# Mutations in a nanobody designed against a Sulfurovum DUF2249 protein

The target was a DUF2249 domain-containing protein from Sulfurovum sp., or possibly one domain of it. Its site was largely helical, with nonpolar side chains lying among polar and charged ones. The binder was a 114-residue nanobody, numbered sequentially rather than by an antibody scheme. All structures and outcomes were computed, not measured.

Target sequence: MIKIPLDARELEHPIPLQLAIGYLQKMSQEEYLYMLHRKRPVPLIELAKEKGFICLVEKDKQEVWHILISKNQEINLEELMDV

Starting nanobody: QVQLVESGGGLVQAGGSLRLSCAASGSIDNFLFMGWYRQAPGKQRELVAAIIGRRSIYYADSVKGRFTLSRDNAKNTVYLQMNSLKPEDTAVYYCNVIANGNYWGQGTQVTVSS

In silico complex, binder last:
Amino acid sequence: MIKIPLDARELEHPIPLQLAIGYLQKMSQEEYLYMLHRKRPVPLIELAKEKGFICLVEKDKQEVWHILISKNQEINLEELMDV
Amino acid sequence: QVQLVESGGGLVQAGGSLRLSCAASGSIDNFLFMGWYRQAPGKQRELVAAIIGRRSIYYADSVKGRFTLSRDNAKNTVYLQMNSLKPEDTAVYYCNVIANGNYWGQGTQVTVSS
């Protein structure tokens, strides 16, 4: 699996959402989005689930949100999470 | 392929209203994103309003309460109703649709005179 990193911790709304949606449109079955965010990105998570992407969301000990999204239903996102 | 055709721009006095339309050729029932950007001379393009998936709607703070985004799925058309227009709203407005591809309209000029 190929990581698409997106560190959105210093980005202003709506830029993280715009970038992530662009990646979801282009990503292959071999890729996954790994997003870091200051907040839980509810619109993105809802979009991903609505469109049949698998999604894993966790907050780490430093209060950073980790959001993993893939269109590959056969992978385990928990194994790819750094939290 | 999807082609986007924008209409409804023009010249209007401050306090007036305009309704922008973005009509898509072909079927785009599986939107990720449908929205309007604007770009004034010498400024960066900014997102004004968008529908994300089926239900999530975004408005820039500068337009909240004045602009309303809607869509007509039967006509594959997105509308931006712009009320209480200000000179600061003067820009070229671009429709953007992200679905099976990333599509942009040609732009429509909106000019708000004081």

Initially, Leu32, Phe33, Ile52 and Ile98 of the binder gathered around target Ile21. Hydrogen bonds ran from binder Phe31, Tyr37, Arg54 and Asn100 to target Lys51, Gln18, Glu50 and Gln25, respectively. Each variant was made from the best design so far, the baseline, and compared with it. All mutations were in the binder.

## Tyr58→Leu/Gly101→Tyr

Modeling suggested that, upon Tyr58→Leu/Gly101→Tyr, the binder lost affinity. In CDR2, Tyr58 had rested against target His13 and Pro14, whereas leucine only grazed His13 and Leu17. In CDR3, Tyr101 stayed as marginal to target Gln25 as glycine had been. A new hydrogen bond from binder Asn30 to target Lys51 evidently did not compensate.

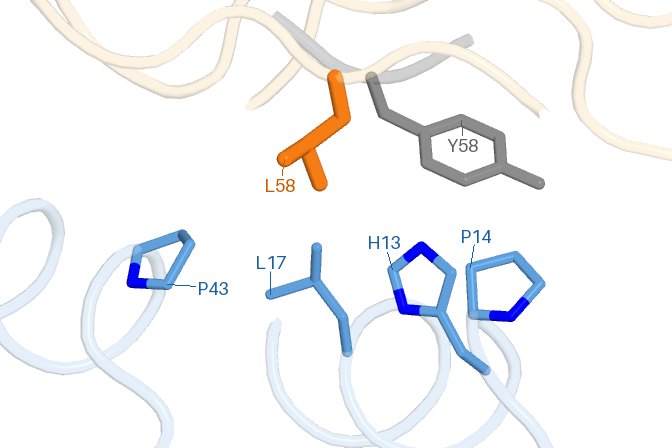
Tyr58→Leu near target His13, Pro14 and Leu17, with the old side chain gray, the new one orange and target residues blue. Dashes in these pictures mark polar contacts in a single prediction; the text goes by what most predictions agree on, which may be fewer bonds.

## Arg54→His/Asn100→His

Arg54→His/Asn100→His likely made the nanobody a much looser binder. Arg54 had lain against target Glu50, and both replaced residues had formed backbone hydrogen bonds. The variant could not be placed reliably, leaving each histidine's effect unknown.

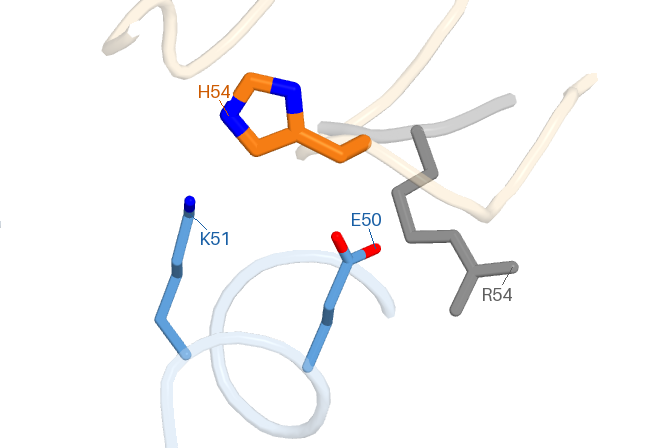
Arg54→His with target Glu50 and Lys51.

## Leu32→Ala/Ile98→Leu

The predicted affinity of Leu32→Ala/Ile98→Leu came out far behind the baseline. Leu32 in CDR1 had covered target Ile21, Gln25, Leu47 and Lys51, while Ile98 in CDR3 met Ile21 and Gln25. No dependable pose emerged. Alanine may have left too little nonpolar bulk, although the change at 98 could also have contributed.

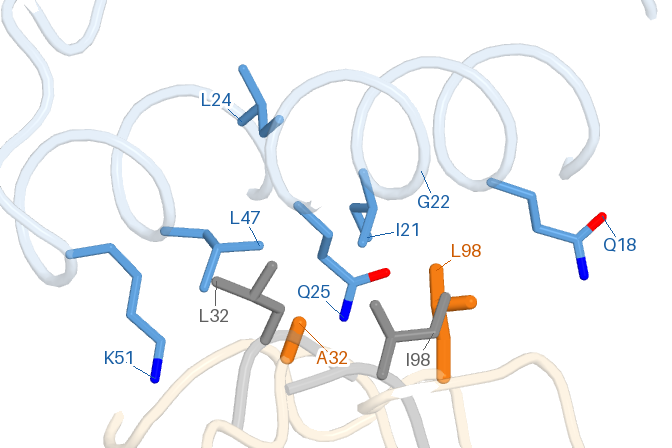
Leu32→Ala/Ile98→Leu among target Ile21, Gln25, Leu47 and Lys51.

## Arg54→Phe/Tyr58→Leu

For Arg54→Phe/Tyr58→Leu, the forecast was much worse binding. The binding mode became uncertain. Phenylalanine removed a positive charge beside target Glu50, and leucine again replaced the ring next to target His13, so either might have been responsible.

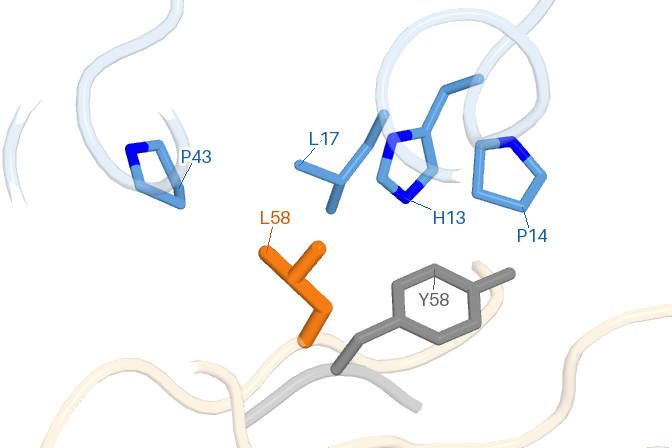
Tyr58→Leu beside target His13, Pro14, Leu17 and Pro43.

## Phe33→Leu/Gly53→Asn

Modeling suggested that, with Phe33→Leu/Gly53→Asn, the binder lost much of its affinity. Phe33 had pressed on target Ile21, and Gly53 had skimmed target Leu47 and Glu50. Without a credible pose, the smaller residue at 33 and possible crowding at 53 could not be separated.

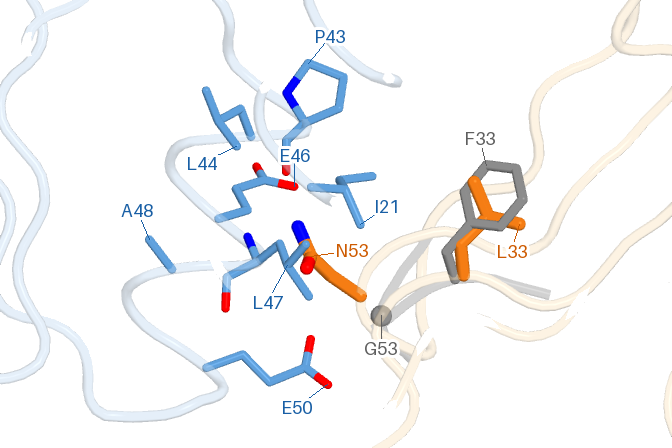
Phe33→Leu/Gly53→Asn laid onto the earlier design's pose, near target Ile21, Leu47 and Glu50.

## Arg54→Lys/Asn102→Asp

Arg54→Lys/Asn102→Asp likely made the nanobody a looser binder. Lys54 preserved both the packing and the backbone hydrogen bond with target Glu50, and CDR3 residue 102 still only brushed target Gln25. The contacts did not explain the decline.

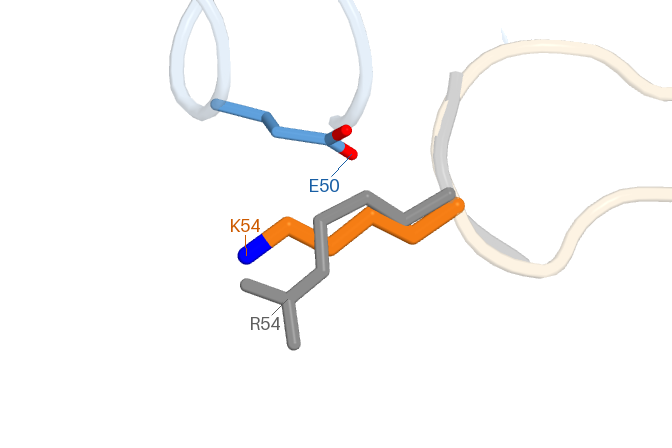
Arg54→Lys next to target Glu50.

## Phe31→Tyr/Leu32→Pro

The modeled affinity of Phe31→Tyr/Leu32→Pro fell far behind, and no trustworthy complex was obtained. Proline offers less reach than leucine and restricts the backbone, so it may have disturbed both the packing at 32 and the neighboring hydrogen bond to target Lys51. The starting design remained the baseline.

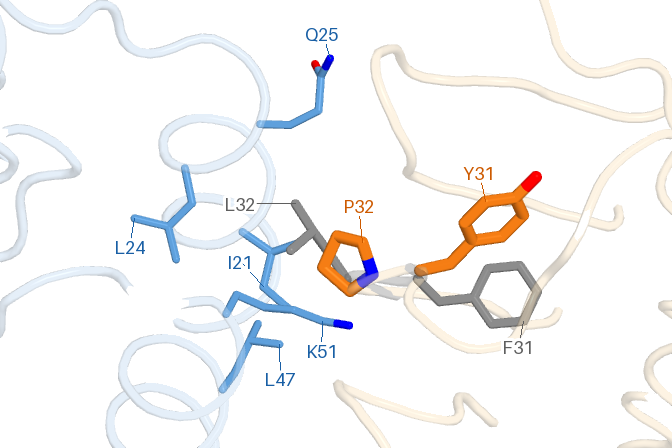
Phe31→Tyr/Leu32→Pro laid onto the earlier design's pose, near target Ile21, Leu47 and Lys51.

## Leu32→Phe/Ser56→Phe

For Leu32→Phe/Ser56→Phe, the forecast was better binding. Phe32 gave up target Ile21 but reached target Leu24 and Phe53, keeping Gln25, Leu47 and Lys51. In CDR2, Phe56 lay against target Pro43 and Glu46, which serine had scarcely reached. Binder Asn30 also gained a hydrogen bond to target Lys51. Both rings plausibly buried more surface, and this variant became the baseline.

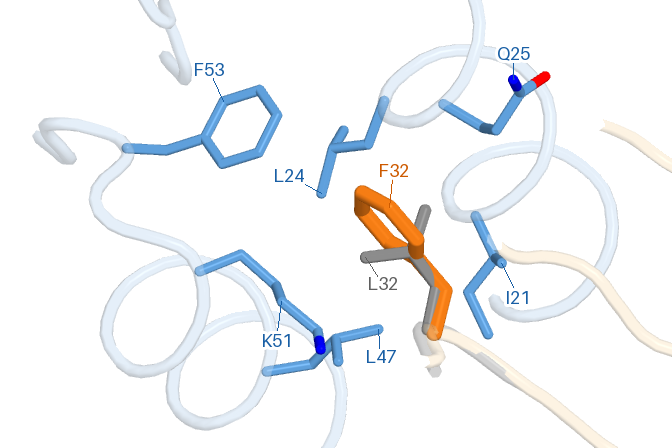
Leu32→Phe among target Ile21, Leu24, Leu47 and Phe53.

## Ile52→Leu/Arg54→Lys

Modeling suggested that Ile52→Leu/Arg54→Lys cost the binder affinity. Leu52 in CDR2 kept target Leu17 but lost target Leu47. Lys54 retained the backbone hydrogen bond to target Glu50 but lacked the salt bridge that arginine made in this baseline. Even conservative exchanges seemed to alter the fit.

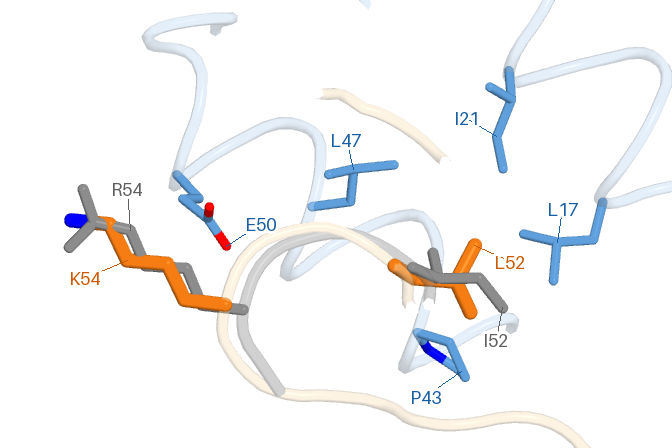
Ile52→Leu/Arg54→Lys with target Leu17, Leu47 and Glu50.

## Phe32→Trp/Gly101→Asn

Phe32→Trp/Gly101→Asn likely made the nanobody a tighter binder. Trp32 kept all of phenylalanine's partners and regained target Ile21, whereas Asn101 made no persistent target contact. Binder Phe33 shifted from target Ile21 to Leu17, and binder Ile52 reached target Pro43. Binder Leu47 and Tyr58 lost their hold on target Gln18 and Pro14, respectively. The broader indole was the likelier source of the gain, though it was not tested alone. Both mutations were carried forward.

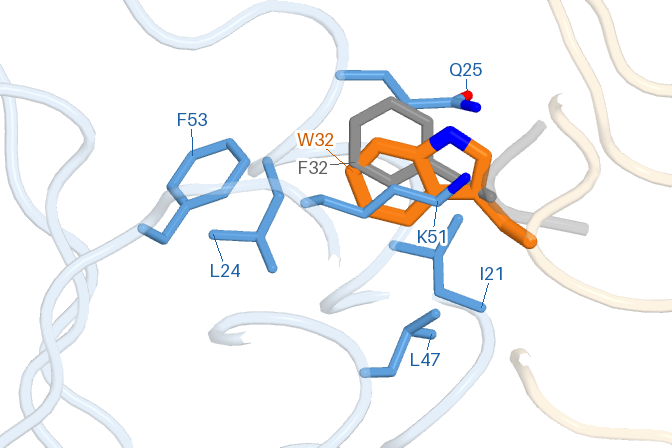
Phe32→Trp among target Ile21, Leu24, Leu47 and Phe53.

## Trp32→Glu/Gly53→Asn

The predicted affinity of Trp32→Glu/Gly53→Asn came out far behind, with no well-defined pose. Glutamate replaced a large ring with a charge over a mostly nonpolar patch, which was probably costly despite nearby target Lys51. Asn53 had also appeared in an earlier variant that could not be placed.

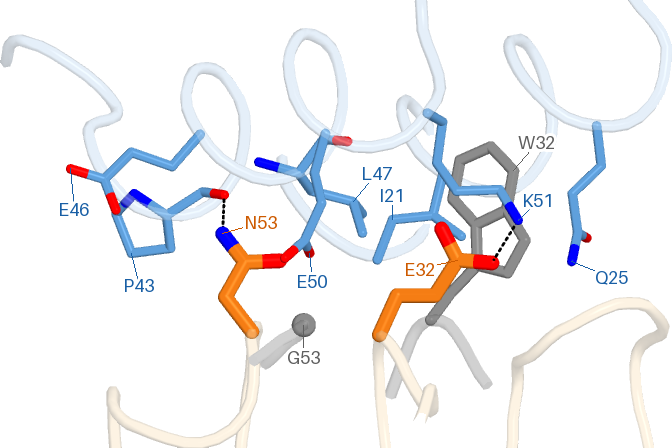
Trp32→Glu/Gly53→Asn near target Ile21, Leu47, Glu50 and Lys51.

## Ile52→Phe/Tyr58→Gly

For Ile52→Phe/Tyr58→Gly, the forecast was much worse binding. Phe52 kept target Leu17 but traded Pro43 and Leu47 for Pro14, Gln18 and Ile21, while Gly58 lost target His13. Binder Arg54 lost its hydrogen bond to target Glu50, and binder Asp61 approached the like-charged target Glu12. Together, these changes suggested a displaced CDR2.

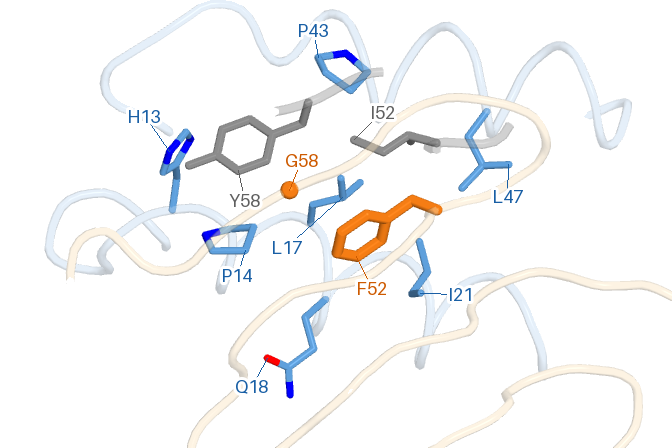
Ile52→Phe/Tyr58→Gly with target His13, Pro14, Leu17, Pro43 and Leu47.

## Phe31→Leu/Phe56→Ile

Modeling suggested that, upon Phe31→Leu/Phe56→Ile, the binder lost affinity. Leu31 kept the backbone hydrogen bond to target Lys51. Ile56 still met target Pro43 and Glu46 but missed Val42, which phenylalanine had reached in this baseline. The shorter reach offered a plausible explanation.

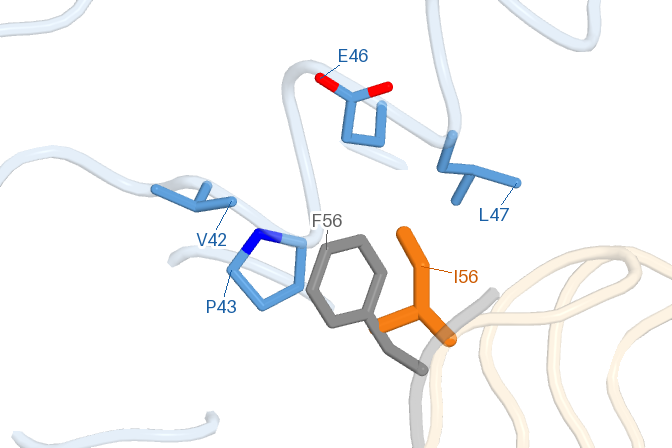
Phe56→Ile beside target Val42, Pro43 and Glu46.

## Trp32→Phe/Phe56→Ser

Trp32→Phe/Phe56→Ser likely made the nanobody a looser binder. Phe32 lost target Ile21, and Ser56 largely abandoned the surface formed by target Val42, Pro43 and Glu46. Binder Phe33 and Ile52 returned to target Ile21 at the expense of Leu17 and Pro43. The result was consistent with a preference for large rings at 32 and 56, without separating their effects.

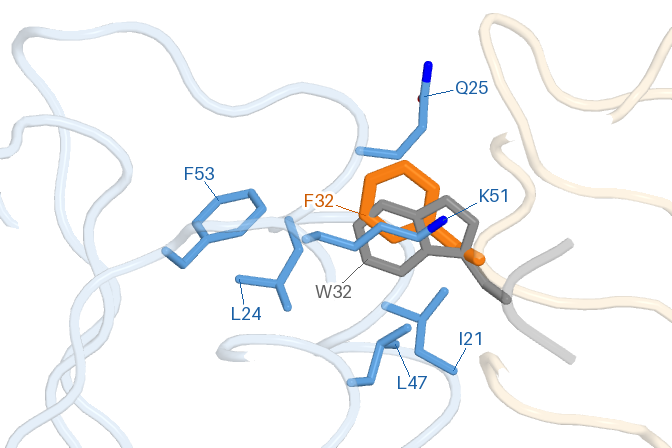
Trp32→Phe among target Ile21, Leu24, Leu47 and Phe53.

## Gly53→Phe/Tyr58→Val

The modeled affinity of Gly53→Phe/Tyr58→Val fell far behind, and its placement was unresolved. A ring at binder position 53 may have crowded target Leu47 and Glu50, while valine was probably too short to replace tyrosine at target His13.

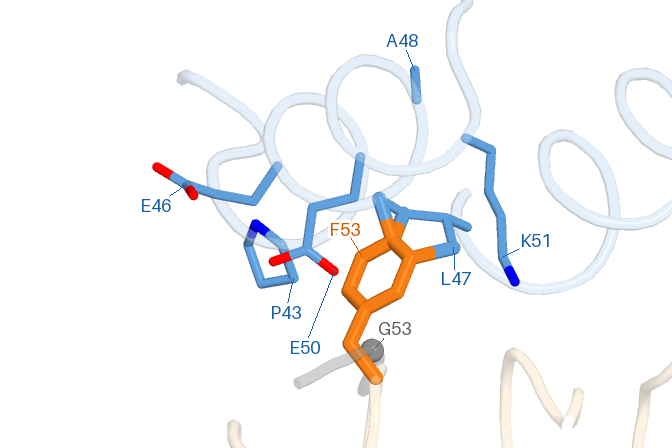
Gly53→Phe near target Glu46, Leu47 and Glu50.

## Ile52→Phe/Arg54→Lys

For Ile52→Phe/Arg54→Lys, the forecast was worse binding. Phe52 again left target Pro43 and Leu47 for Gln18 and Ile21, and binder Phe56 moved from target Val42 toward His13 and Leu17. Lys54 maintained its contacts with target Glu50, so rearrangement around 52 seemed the more probable cause.

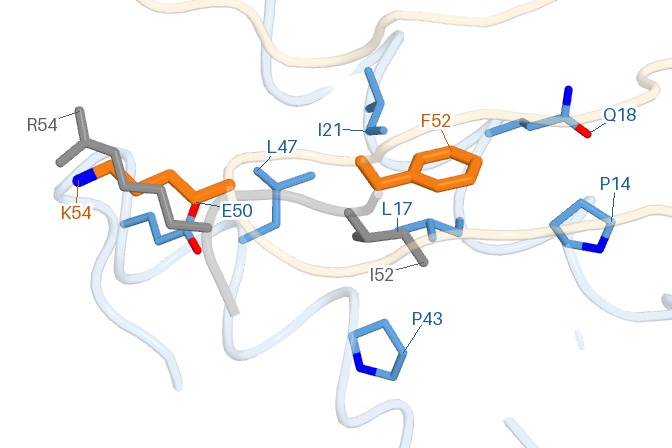
Ile52→Phe/Arg54→Lys with target Leu17, Gln18, Ile21, Leu47 and Glu50.

## Arg55→Lys/Tyr58→Glu

Modeling suggested that, upon Arg55→Lys/Tyr58→Glu, the binder gained affinity. Lys55 in CDR2 preserved arginine's salt bridge with target Glu46. Glu58 replaced tyrosine's packing against target His13 with a hydrogen bond, which the leucine, glycine and valine side chains could not offer. That bond may explain the gain, although neither mutation was isolated. Both were kept.

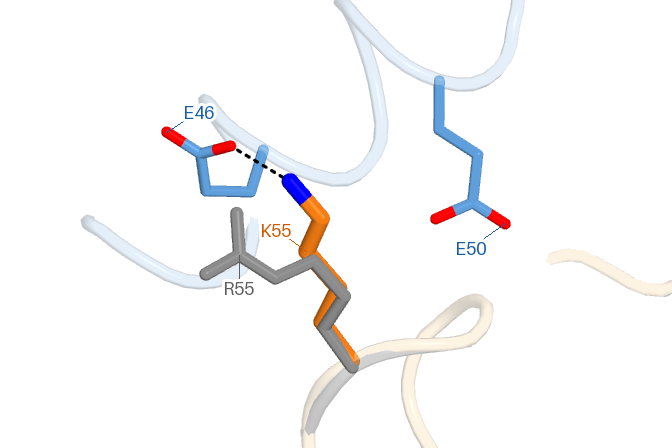
Arg55→Lys with target Glu46 and Glu50.

## The final design

This last variant was the best overall. It carried Leu32→Trp/Arg55→Lys/Ser56→Phe/Tyr58→Glu/Gly101→Asn, had a confidently modeled interface and was predicted to bind far better than the starting design.

Final nanobody: QVQLVESGGGLVQAGGSLRLSCAASGSIDNFWFMGWYRQAPGKQRELVAAIIGRKFIEYADSVKGRFTLSRDNAKNTVYLQMNSLKPEDTAVYYCNVIANNNYWGQGTQVTVSS

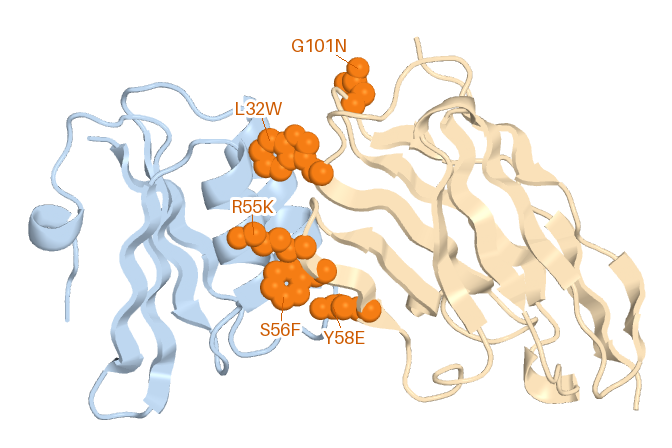
The final complex, with the target pale blue, the binder pale orange and side chains that differ from the start as orange spheres.

## What the target favored

The predictions favored a large aromatic at binder position 32, with tryptophan spanning target Ile21, Leu24, Gln25, Leu47, Lys51 and Phe53. They also favored phenylalanine at 56, over target Val42, Pro43 and Glu46, and isoleucine at 52, against target Leu17, Pro43 and Leu47. Binder Phe33 and Ile98 completed the nonpolar core.

Around that core, the favored design placed positive binder residues, Arg54 and Lys55, against target Glu50 and Glu46, and a hydrogen-bonding glutamate at 58 beside target His13. Binder Tyr37 hydrogen-bonded to target Gln18, while backbone hydrogen bonds linked binder Asn30 and Phe31 to target Lys51, and binder Ala99 to target Gln25.

The predictions disfavored variants with alanine, proline or glutamate at 32, smaller residues at 56, or leucine, valine or glycine at 58. Every tested replacement of binder Ile52, Gly53 or Arg54 also accompanied weaker predicted binding. Because mutations were always made in pairs, these preferences remain inferences about individual positions.